# Nanobody substitutions against a Campylobacter RICIN domain-containing protein

Target, a Campylobacter RICIN domain-containing protein: MPLAIINPRGSSLTVWALAEGNWVWGYTLDRSIDFGGARLWQVINLGGDIALIKNVRTGNCLHDEGRGVTHRTCNKNSKNQQWELFAMDNGAVMIRSTASNNCLRTEYGDIVQIDSVFSITMEQCTLEPNLDQQWIFIPAPIEASPLLGDK

Starting nanobody, numbered sequentially along its chain: QVQLVESGGGLVQPGGSLRLSCAASGFTFDQVSMGWYRQAPGKQRELVARFERIPPPYYADSVKGRFTISGDNAKNTVYLQMNSLKPEDTAVYYCNALDLSSPPSGRPEVYWGQGTQVTVSS

A model of the two together, with the target as the first chain:
Amino acid sequence: MPLAIINPRGSSLTVWALAEGNWVWGYTLDRSIDFGGARLWQVINLGGDIALIKNVRTGNCLHDEGRGVTHRTCNKNSKNQQWELFAMDNGAVMIRSTASNNCLRTEYGDIVQIDSVFSITMEQCTLEPNLDQQWIFIPAPIEASPLLGDK
Amino acid sequence: QVQLVESGGGLVQPGGSLRLSCAASGFTFDQVSMGWYRQAPGKQRELVARFERIPPPYYADSVKGRFTISGDNAKNTVYLQMNSLKPEDTAVYYCNALDLSSPPSGRPEVYWGQGTQVTVSS
């Protein structure tokens, strides 16, 4: 099932450059929606709490590069593509690389003052308030009908 | 290094048309996101249109249907065709490039042109 992977502050994990090995970015929800399958991911269970995270548009998998993440040809045996999904008591998840033991993090509210795009980085996982390292998986499309009440 | 050179601004009557050009050098054209911003006196700079690779071009609501952004990969140039111009469109128009492919910093790299004046008046 295709999913958007969204930080609670509104950064949606998005592929901009389609060629293998390019960085994966965060976009605000209103800008990300126009990227179609490039903003959508499939979580592929490898057993235990470990998964591949595959981009719908490119077919490439989220890959830990140390500084950040790229999308590369899927290799289920690569530790750089093996992601541990760690559930939080608020319903979000942390996404930890088995290669580095760092967590997927989005910058938010910073840097590119002209556009709604954010760096995605790999940082030491934290137990303190860490909204930048928390992610929510949302069924596509993000422009879906209201969950409750409205028709 | 990336360089952006705007052209095509000028004075035009309401209802008229202008075509802005932004010639870019120092990168592979299909590896950057190109956009046009504008800034009227006393106002903040605002996004007018953006030429992306995956999504259709983005347009601010105030210019939808009147402005068209397009790109020419062979010339490393992005264009803004502005039709049915209004006095409210008067501003300095800035070309913008975002390098979102594989920047060494791991951050979006942002480039601006020097701006070109567009004046719409009777």
């Amino acid at each position: 099932m295709p999913l958007a992977i969204i930080n609670p502050r509104g950064s949606s994990l998005t592929v901009w450059a389609l060629a293998e090995g390019n960085w994966v970015w965060g976009y605000t929800l209103d800008r990300s929606i126009d990227f179609g399958g490039a903003r959508l991911w499939q979580v592929i269970n490898l057993g235990g709490d470990i998964a591949l995270i595959k981009n719908v548009r490119t077919g490439n998998c989220l890959h830990d590069e140390g500084r950040g993440v790229t999308h590369r040809t899927c290799n289920k045996n690569s530790k750089n593509q093996q992601w541990e999904l760690f559930a939080m008591d608020n319903g979000a998840v942390m996404i930890r690389s088995t290669a580095s033991n760092n967590c997927l993090r989005t910058e938010y509210g910073d840097i590119v003052q002209i556009d709604s795009v954010f760096s995605i980085t790999m940082e030491q996982c934290t137990l303190e308030p860490n909204l930048d390292q928390q992610w929510i998986f949302i069924p596509a499309p993000i422009e879906a009908s209201p969950l409750l009440g409205d028709k | 290094q990336v360089q952006l050179v705007e052209s095509g601004g000028g004075l035009v009557q309401p209802g008229g048309s202008l075509r802005l050009s932004c010639a870019a050098s120092g990168f592979t054209f299909d590896q950057v996101s190109m956009g046009w911003y504008r800034q009227a006196p006393g106002k903040q700079r605002e996004l007018v249109a953006r030429f992306e690779r995956i999504p259709p071009p983005y347009y601010a609501d105030s210019v939808k249907g009147r402005f068209t952004i397009s790109g020419d990969n062979a010339k490393n140039t992005v264009y803004l065709q502005m039709n049915s111009l209004k006095p409210e469109d008067t501003a300095v128009y800035y070309c913008n490039a975002l390098d979102l492919s594989s920047p060494p910093s791991g951050r979006p790299e942002v480039y601006w042109g020097q701006g070109t004046q567009v004046t719409v008046s009777s």

All structures and binding outcomes here are computed predictions, not measurements.

## R107G

Problem: What happens when the nanobody's CDR3 loses this arginine?

Solution: The modelled interface improves, and the mutant becomes the parent. R107 forms a salt bridge with target E107 and touches target I111. Glycine gives up both, but its backbone hydrogen-bonds to target S119, as binder G106 did before. Its flexibility may let the loop settle better.

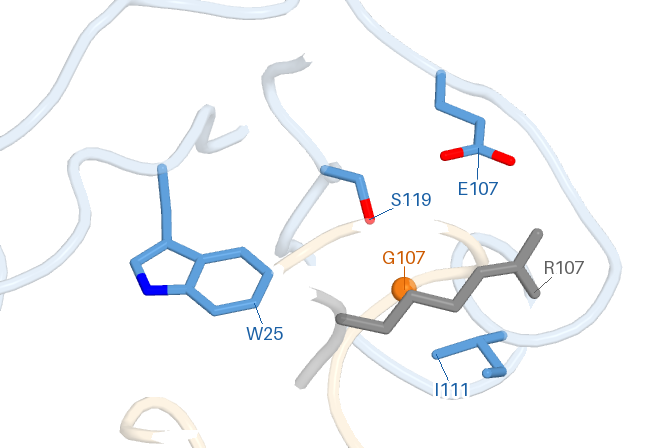
R107G near target W25, E107, I111 and S119, with old side chains gray, new ones orange and target residues blue. These views use one predicted model apiece and draw its polar contacts as dashes; the description keeps to bonds found in a majority of the models.

## Y58R/L100F

Problem: How does an arginine in CDR2 fare alongside an aromatic ring in CDR3?

Solution: This mutant is expected to be a stronger binder and is carried forward. F100 keeps leucine's contacts with target W16 and W25, loses a backbone hydrogen bond to W25, and reaches target Y27 and V117. R58, like the tyrosine, lies against target R31, now pairing like charges. Fuller aromatic packing is a plausible explanation, though neither substitution is tested alone.

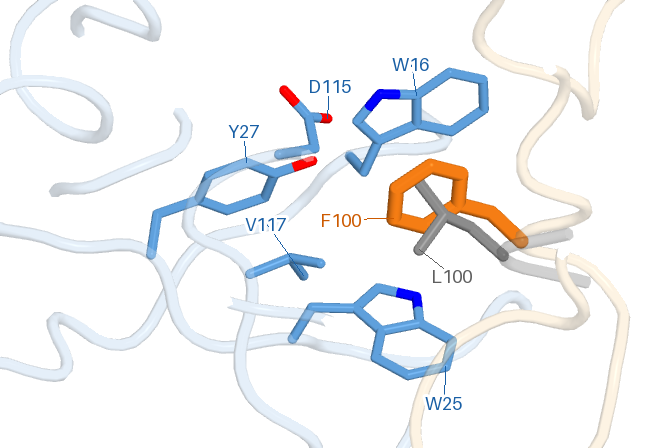
L100F beside target W16, W25, Y27, D115 and V117.

## P55E/P108W

Problem: Can a proline in CDR2 and another in CDR3 be replaced together?

Solution: The modelled interface deteriorates sharply, so the parent stays. E55 gains a salt bridge with target R57 but sits against acidic target D34. W108 trades target I111 for V112, F118 and a hydrogen bond to S119, while binder L98 loses target I114 and D115. Charge repulsion or added bulk could outweigh the new contacts.

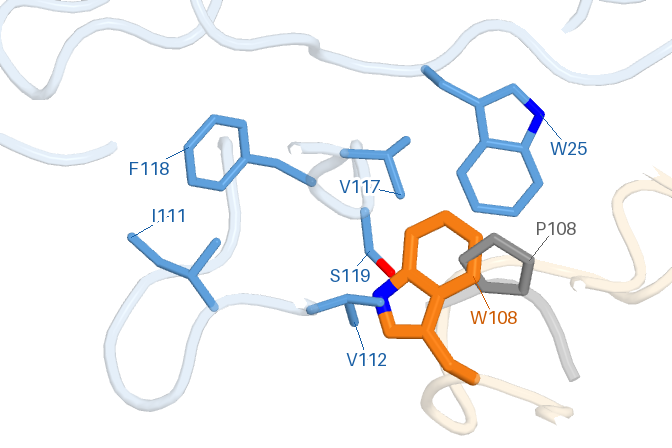
P108W among target W25, I111, V112, V117, F118 and S119.

## Q31L/E52D

Problem: What comes of a leucine in CDR1 and a shorter acid in CDR2?

Solution: The modelled interface improves, giving a new parent. L31 forfeits glutamine's hydrogen bond to target N22 and makes little contact. D52 retains the salt bridge with target R31 and adds a hydrogen bond to target W16. The shorter acid may fit better, but the credit belongs to the pair.

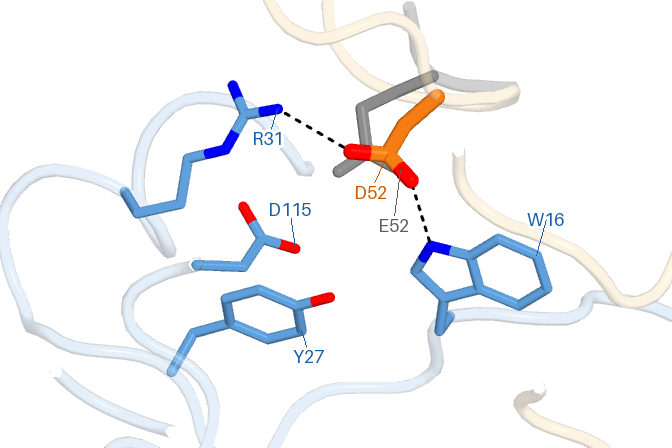
E52D with target W16, Y27, R31 and D115.

## R50N/P55E

Problem: Does CDR2 tolerate losing a positive charge while gaining a negative one?

Solution: A much weaker binder is expected, and the mutant is dropped. N50 loses arginine's salt bridge with target D115, while E55 again lies against target D34 and F35. Both mutants carrying P55E fare badly, suggesting that an acid is unwelcome there, although each has another substitution.

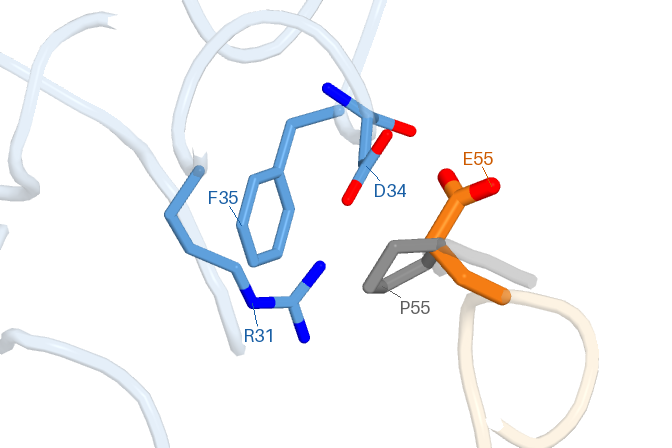
P55E next to target R31, D34 and F35.

## I54N/P55A

Problem: What if neighbouring CDR2 residues become asparagine and alanine?

Solution: The mutant is expected to be a stronger binder and takes over as parent. I54 rests against target W16, L18 and F35. N54 keeps L18 and hydrogen-bonds to the W16 backbone and, through its own backbone, to target R57. A55 still touches target D34 and F35, and binder R58 gains a hydrogen bond to the target D30 backbone. Removing proline may free the loop to make these bonds.

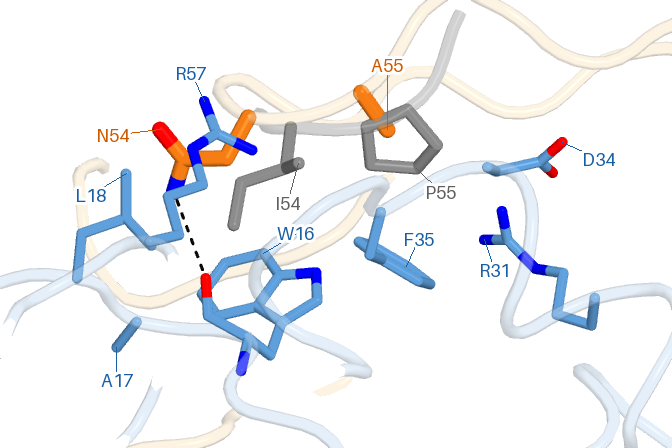
I54N/P55A amid target W16, A17, L18, R31, D34, F35 and R57.

## S33T

Problem: Does an extra methyl group matter in CDR1?

Solution: It does: the modelled interface deteriorates, and the parent stands. Both residues touch target W16, but binder D52, N54 and F100 lose contact with target F35, L18 and Y27, respectively. Despite gains elsewhere, the branched side chain may nudge the loops out of place.

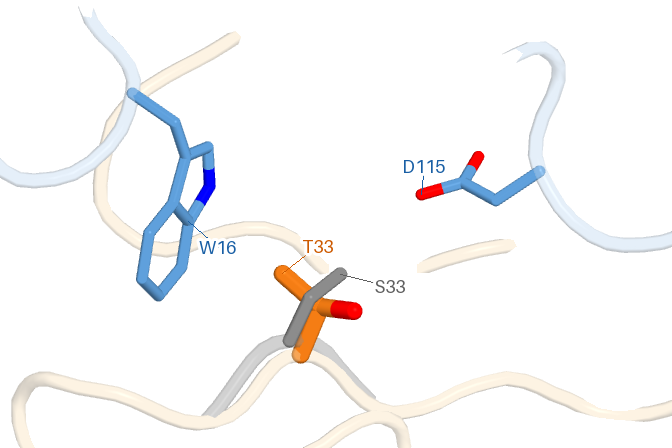
S33T near target W16 and D115.

## S101N

Problem: What does a larger polar residue do here in CDR3?

Solution: The modelled interface is essentially unchanged, so the parent is kept. Serine and asparagine both merely graze target W23, which probably leaves little to gain or lose.

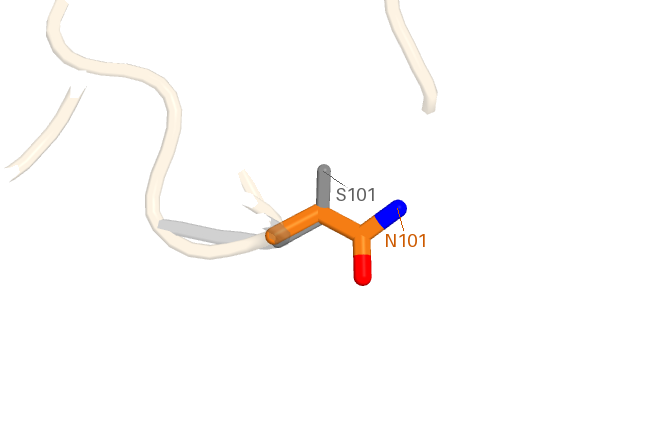
S101N, with no target residue close enough to draw.

## D30Q

Problem: Does removing this CDR1 charge make a difference?

Solution: Predicted binding stays about level, and the substitution is not adopted. Either side chain only brushes target W16, suggesting that this charge matters little.

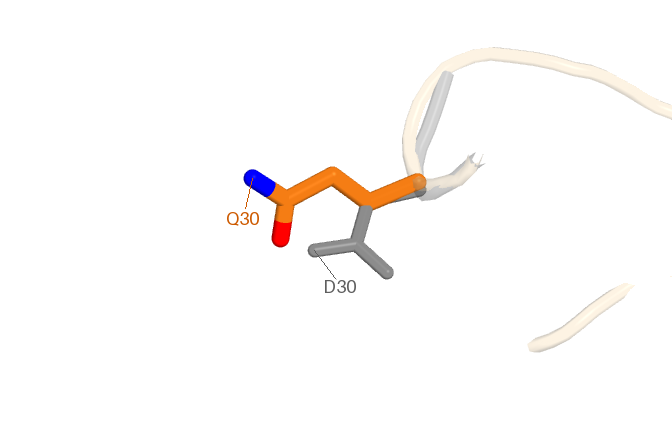
D30Q, with no target residue near enough to show.

## P56T/P103D

Problem: How do polar replacements for prolines in CDR2 and CDR3 fare?

Solution: The modelled interface holds steady, and the parent remains. T56 gains a backbone hydrogen bond with target D34, and D103 turns a packing contact with target R67 into a salt bridge. Binder V110 loses target I111. The new polar bonds may only repay the cost of shedding water.

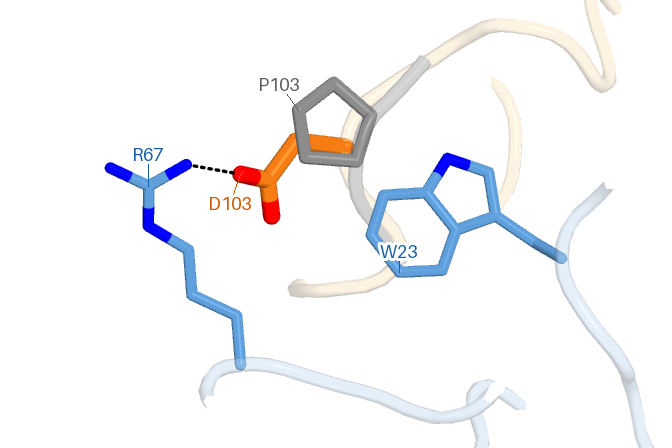
P103D beside target W23 and R67.

## L31D/D52P

Problem: What follows when CDR1 gains an aspartate and CDR2 swaps one for proline?

Solution: The mutant is expected to be a far weaker binder and is discarded. Binder position 31 remains peripheral. P52 loses the hydrogen bond to target W16, the salt bridge with target R31 and the contact with target F35, which probably explains much of the decline.

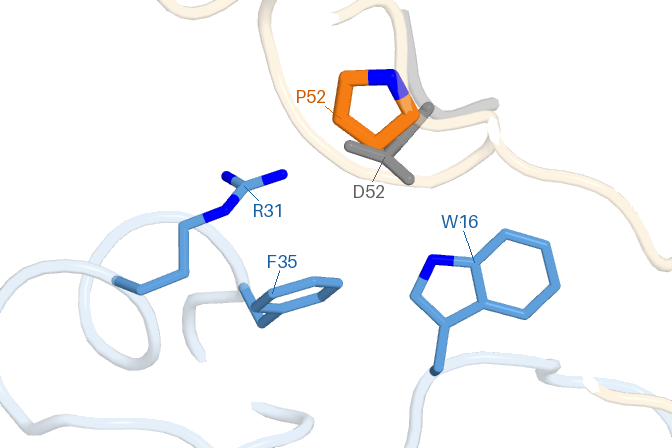
D52P with target W16, R31 and F35.

## S101A/P103F

Problem: What do two hydrophobic substitutions in CDR3 bring?

Solution: Expected binding hardly moves, leaving the parent in place. A101 stays as remote from target W23 as serine. F103 keeps target R67 and adds W23, but binder D52 and V110 lose target F35 and I111, perhaps cancelling the gain.

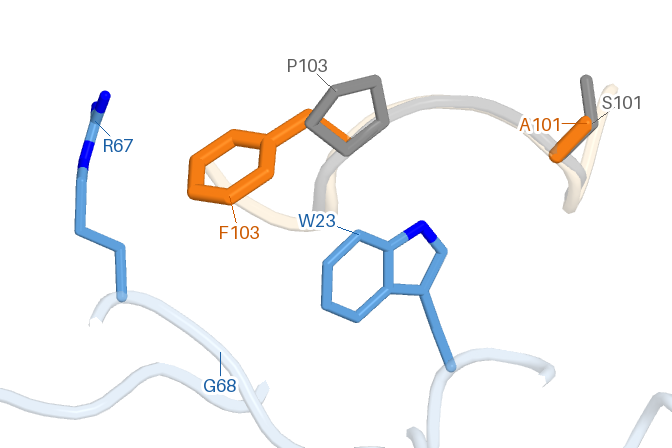
S101A/P103F near target W23, R67 and G68.

## R58S/S101K

Problem: Can a positive charge move from CDR2 to CDR3?

Solution: The modelled interface deteriorates, and the mutant is set aside. In the parent, R58 forms salt bridges with target D30 and D34 and hydrogen-bonds to the D30 backbone. Serine loses all this. K101 adds a backbone hydrogen bond to target W23, apparently too little compensation.

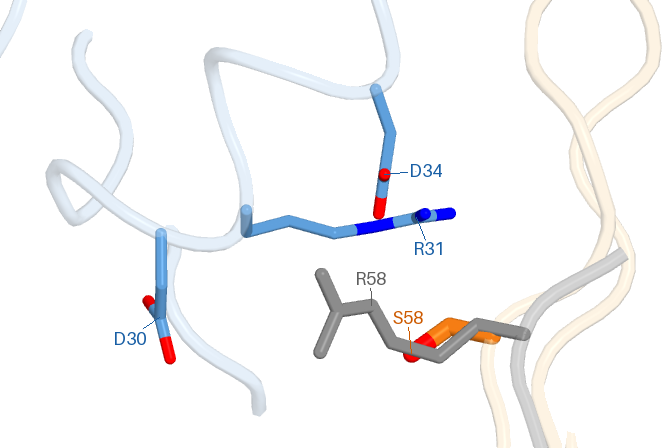
R58S facing target D30, R31 and D34.

## S102G

Problem: Does this CDR3 position need its side chain?

Solution: The modelled interface is much the same, and the parent is retained. The hydrogen bond to target W23 comes from the backbone, so glycine makes it too.

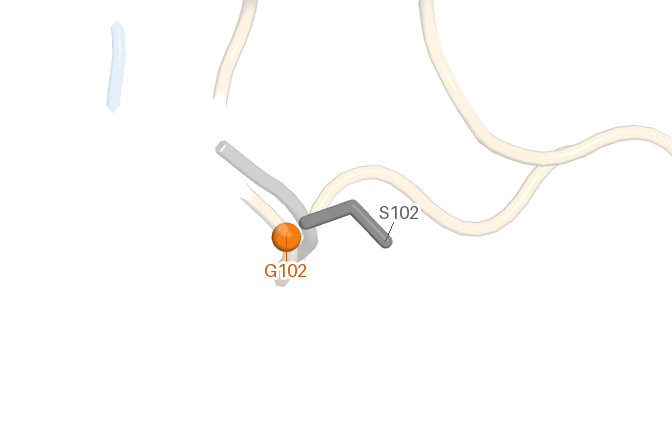
S102G, with no target residue close enough to be shown.

## D52N/S105D

Problem: What if a negative charge shifts from CDR2 to CDR3?

Solution: A weaker binder is expected, so neither substitution is kept. N52 preserves the hydrogen bond to target W16 but loses the salt bridge with target R31. D105 forms one with target R67, where serine made little contact. As with D52P, losing the pairing with R31 may be the cost.

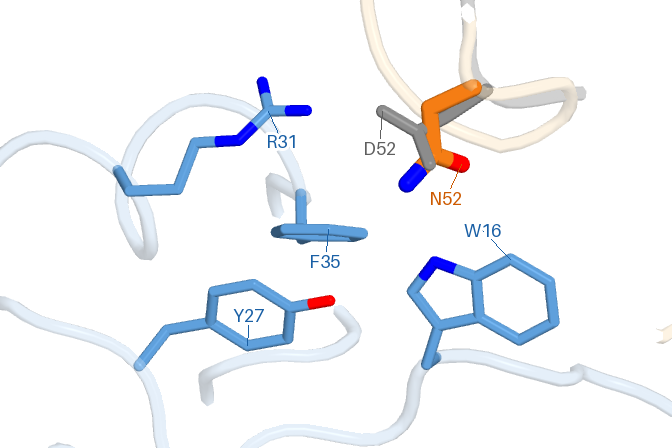
D52N among target W16, Y27, R31 and F35.

## F100I/S101W

Problem: What happens when the aromatic residue moves one step along CDR3?

Solution: The modelled interface deteriorates severely, and the parent stays. F100 nestles against target W16, W25 and Y27, while S101 only skims target W23. The mutant cannot be placed reliably on the target, so its contacts offer no explanation. Either the lost ring or the added bulk could be responsible.

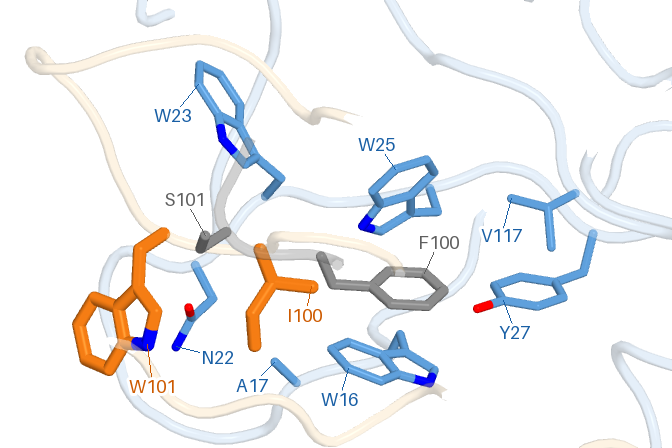
F100I/S101W with target W16, A17, N22, W23, W25, Y27 and V117.

## What this target wants

The best design combines R107G, Y58R/L100F, Q31L/E52D and I54N/P55A. Its modelled interface is confident and greatly improved over the start.

Final sequence: QVQLVESGGGLVQPGGSLRLSCAASGFTFDLVSMGWYRQAPGKQRELVARFDRNAPPRYADSVKGRFTISGDNAKNTVYLQMNSLKPEDTAVYYCNALDFSSPPSGGPEVYWGQGTQVTVSS

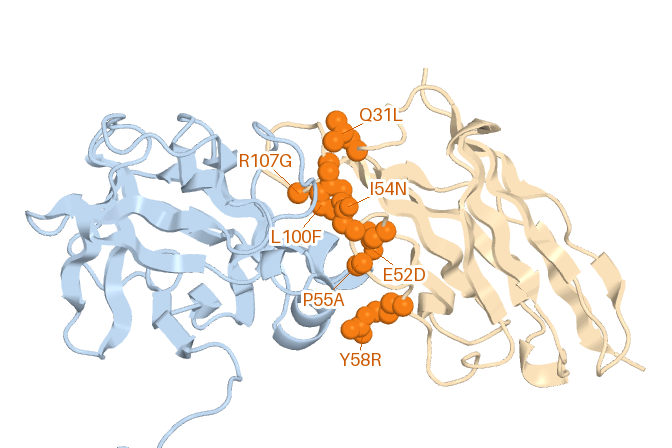
The final complex, with the target pale blue, the binder pale orange and substituted side chains as orange spheres.

In CDR3, the predictions favor an aromatic at 100 against target W16, W25 and Y27, and glycine at 107, whose backbone meets target S119. Binder Y37, P108, V110 and W112 cover the hydrophobic patch of target I111, I114 and V117.

In CDR2, they favor matched charges: R50 for target D115, D52 for target R31, and R58 for target D30 and D34. Asparagine at 54 supplies hydrogen bonds, beside a small, uncharged residue at 55.

They disfavor threonine in place of the binder's S33. Less certainly, since these substitutions come in pairs, they disfavor removing those CDR2 charges, glutamate at 55, tryptophan at 108 and F100I/S101W. Binder positions 30, 56 and 101 to 103 tolerate some changes without predicted gain, so an added contact does not by itself make a better design.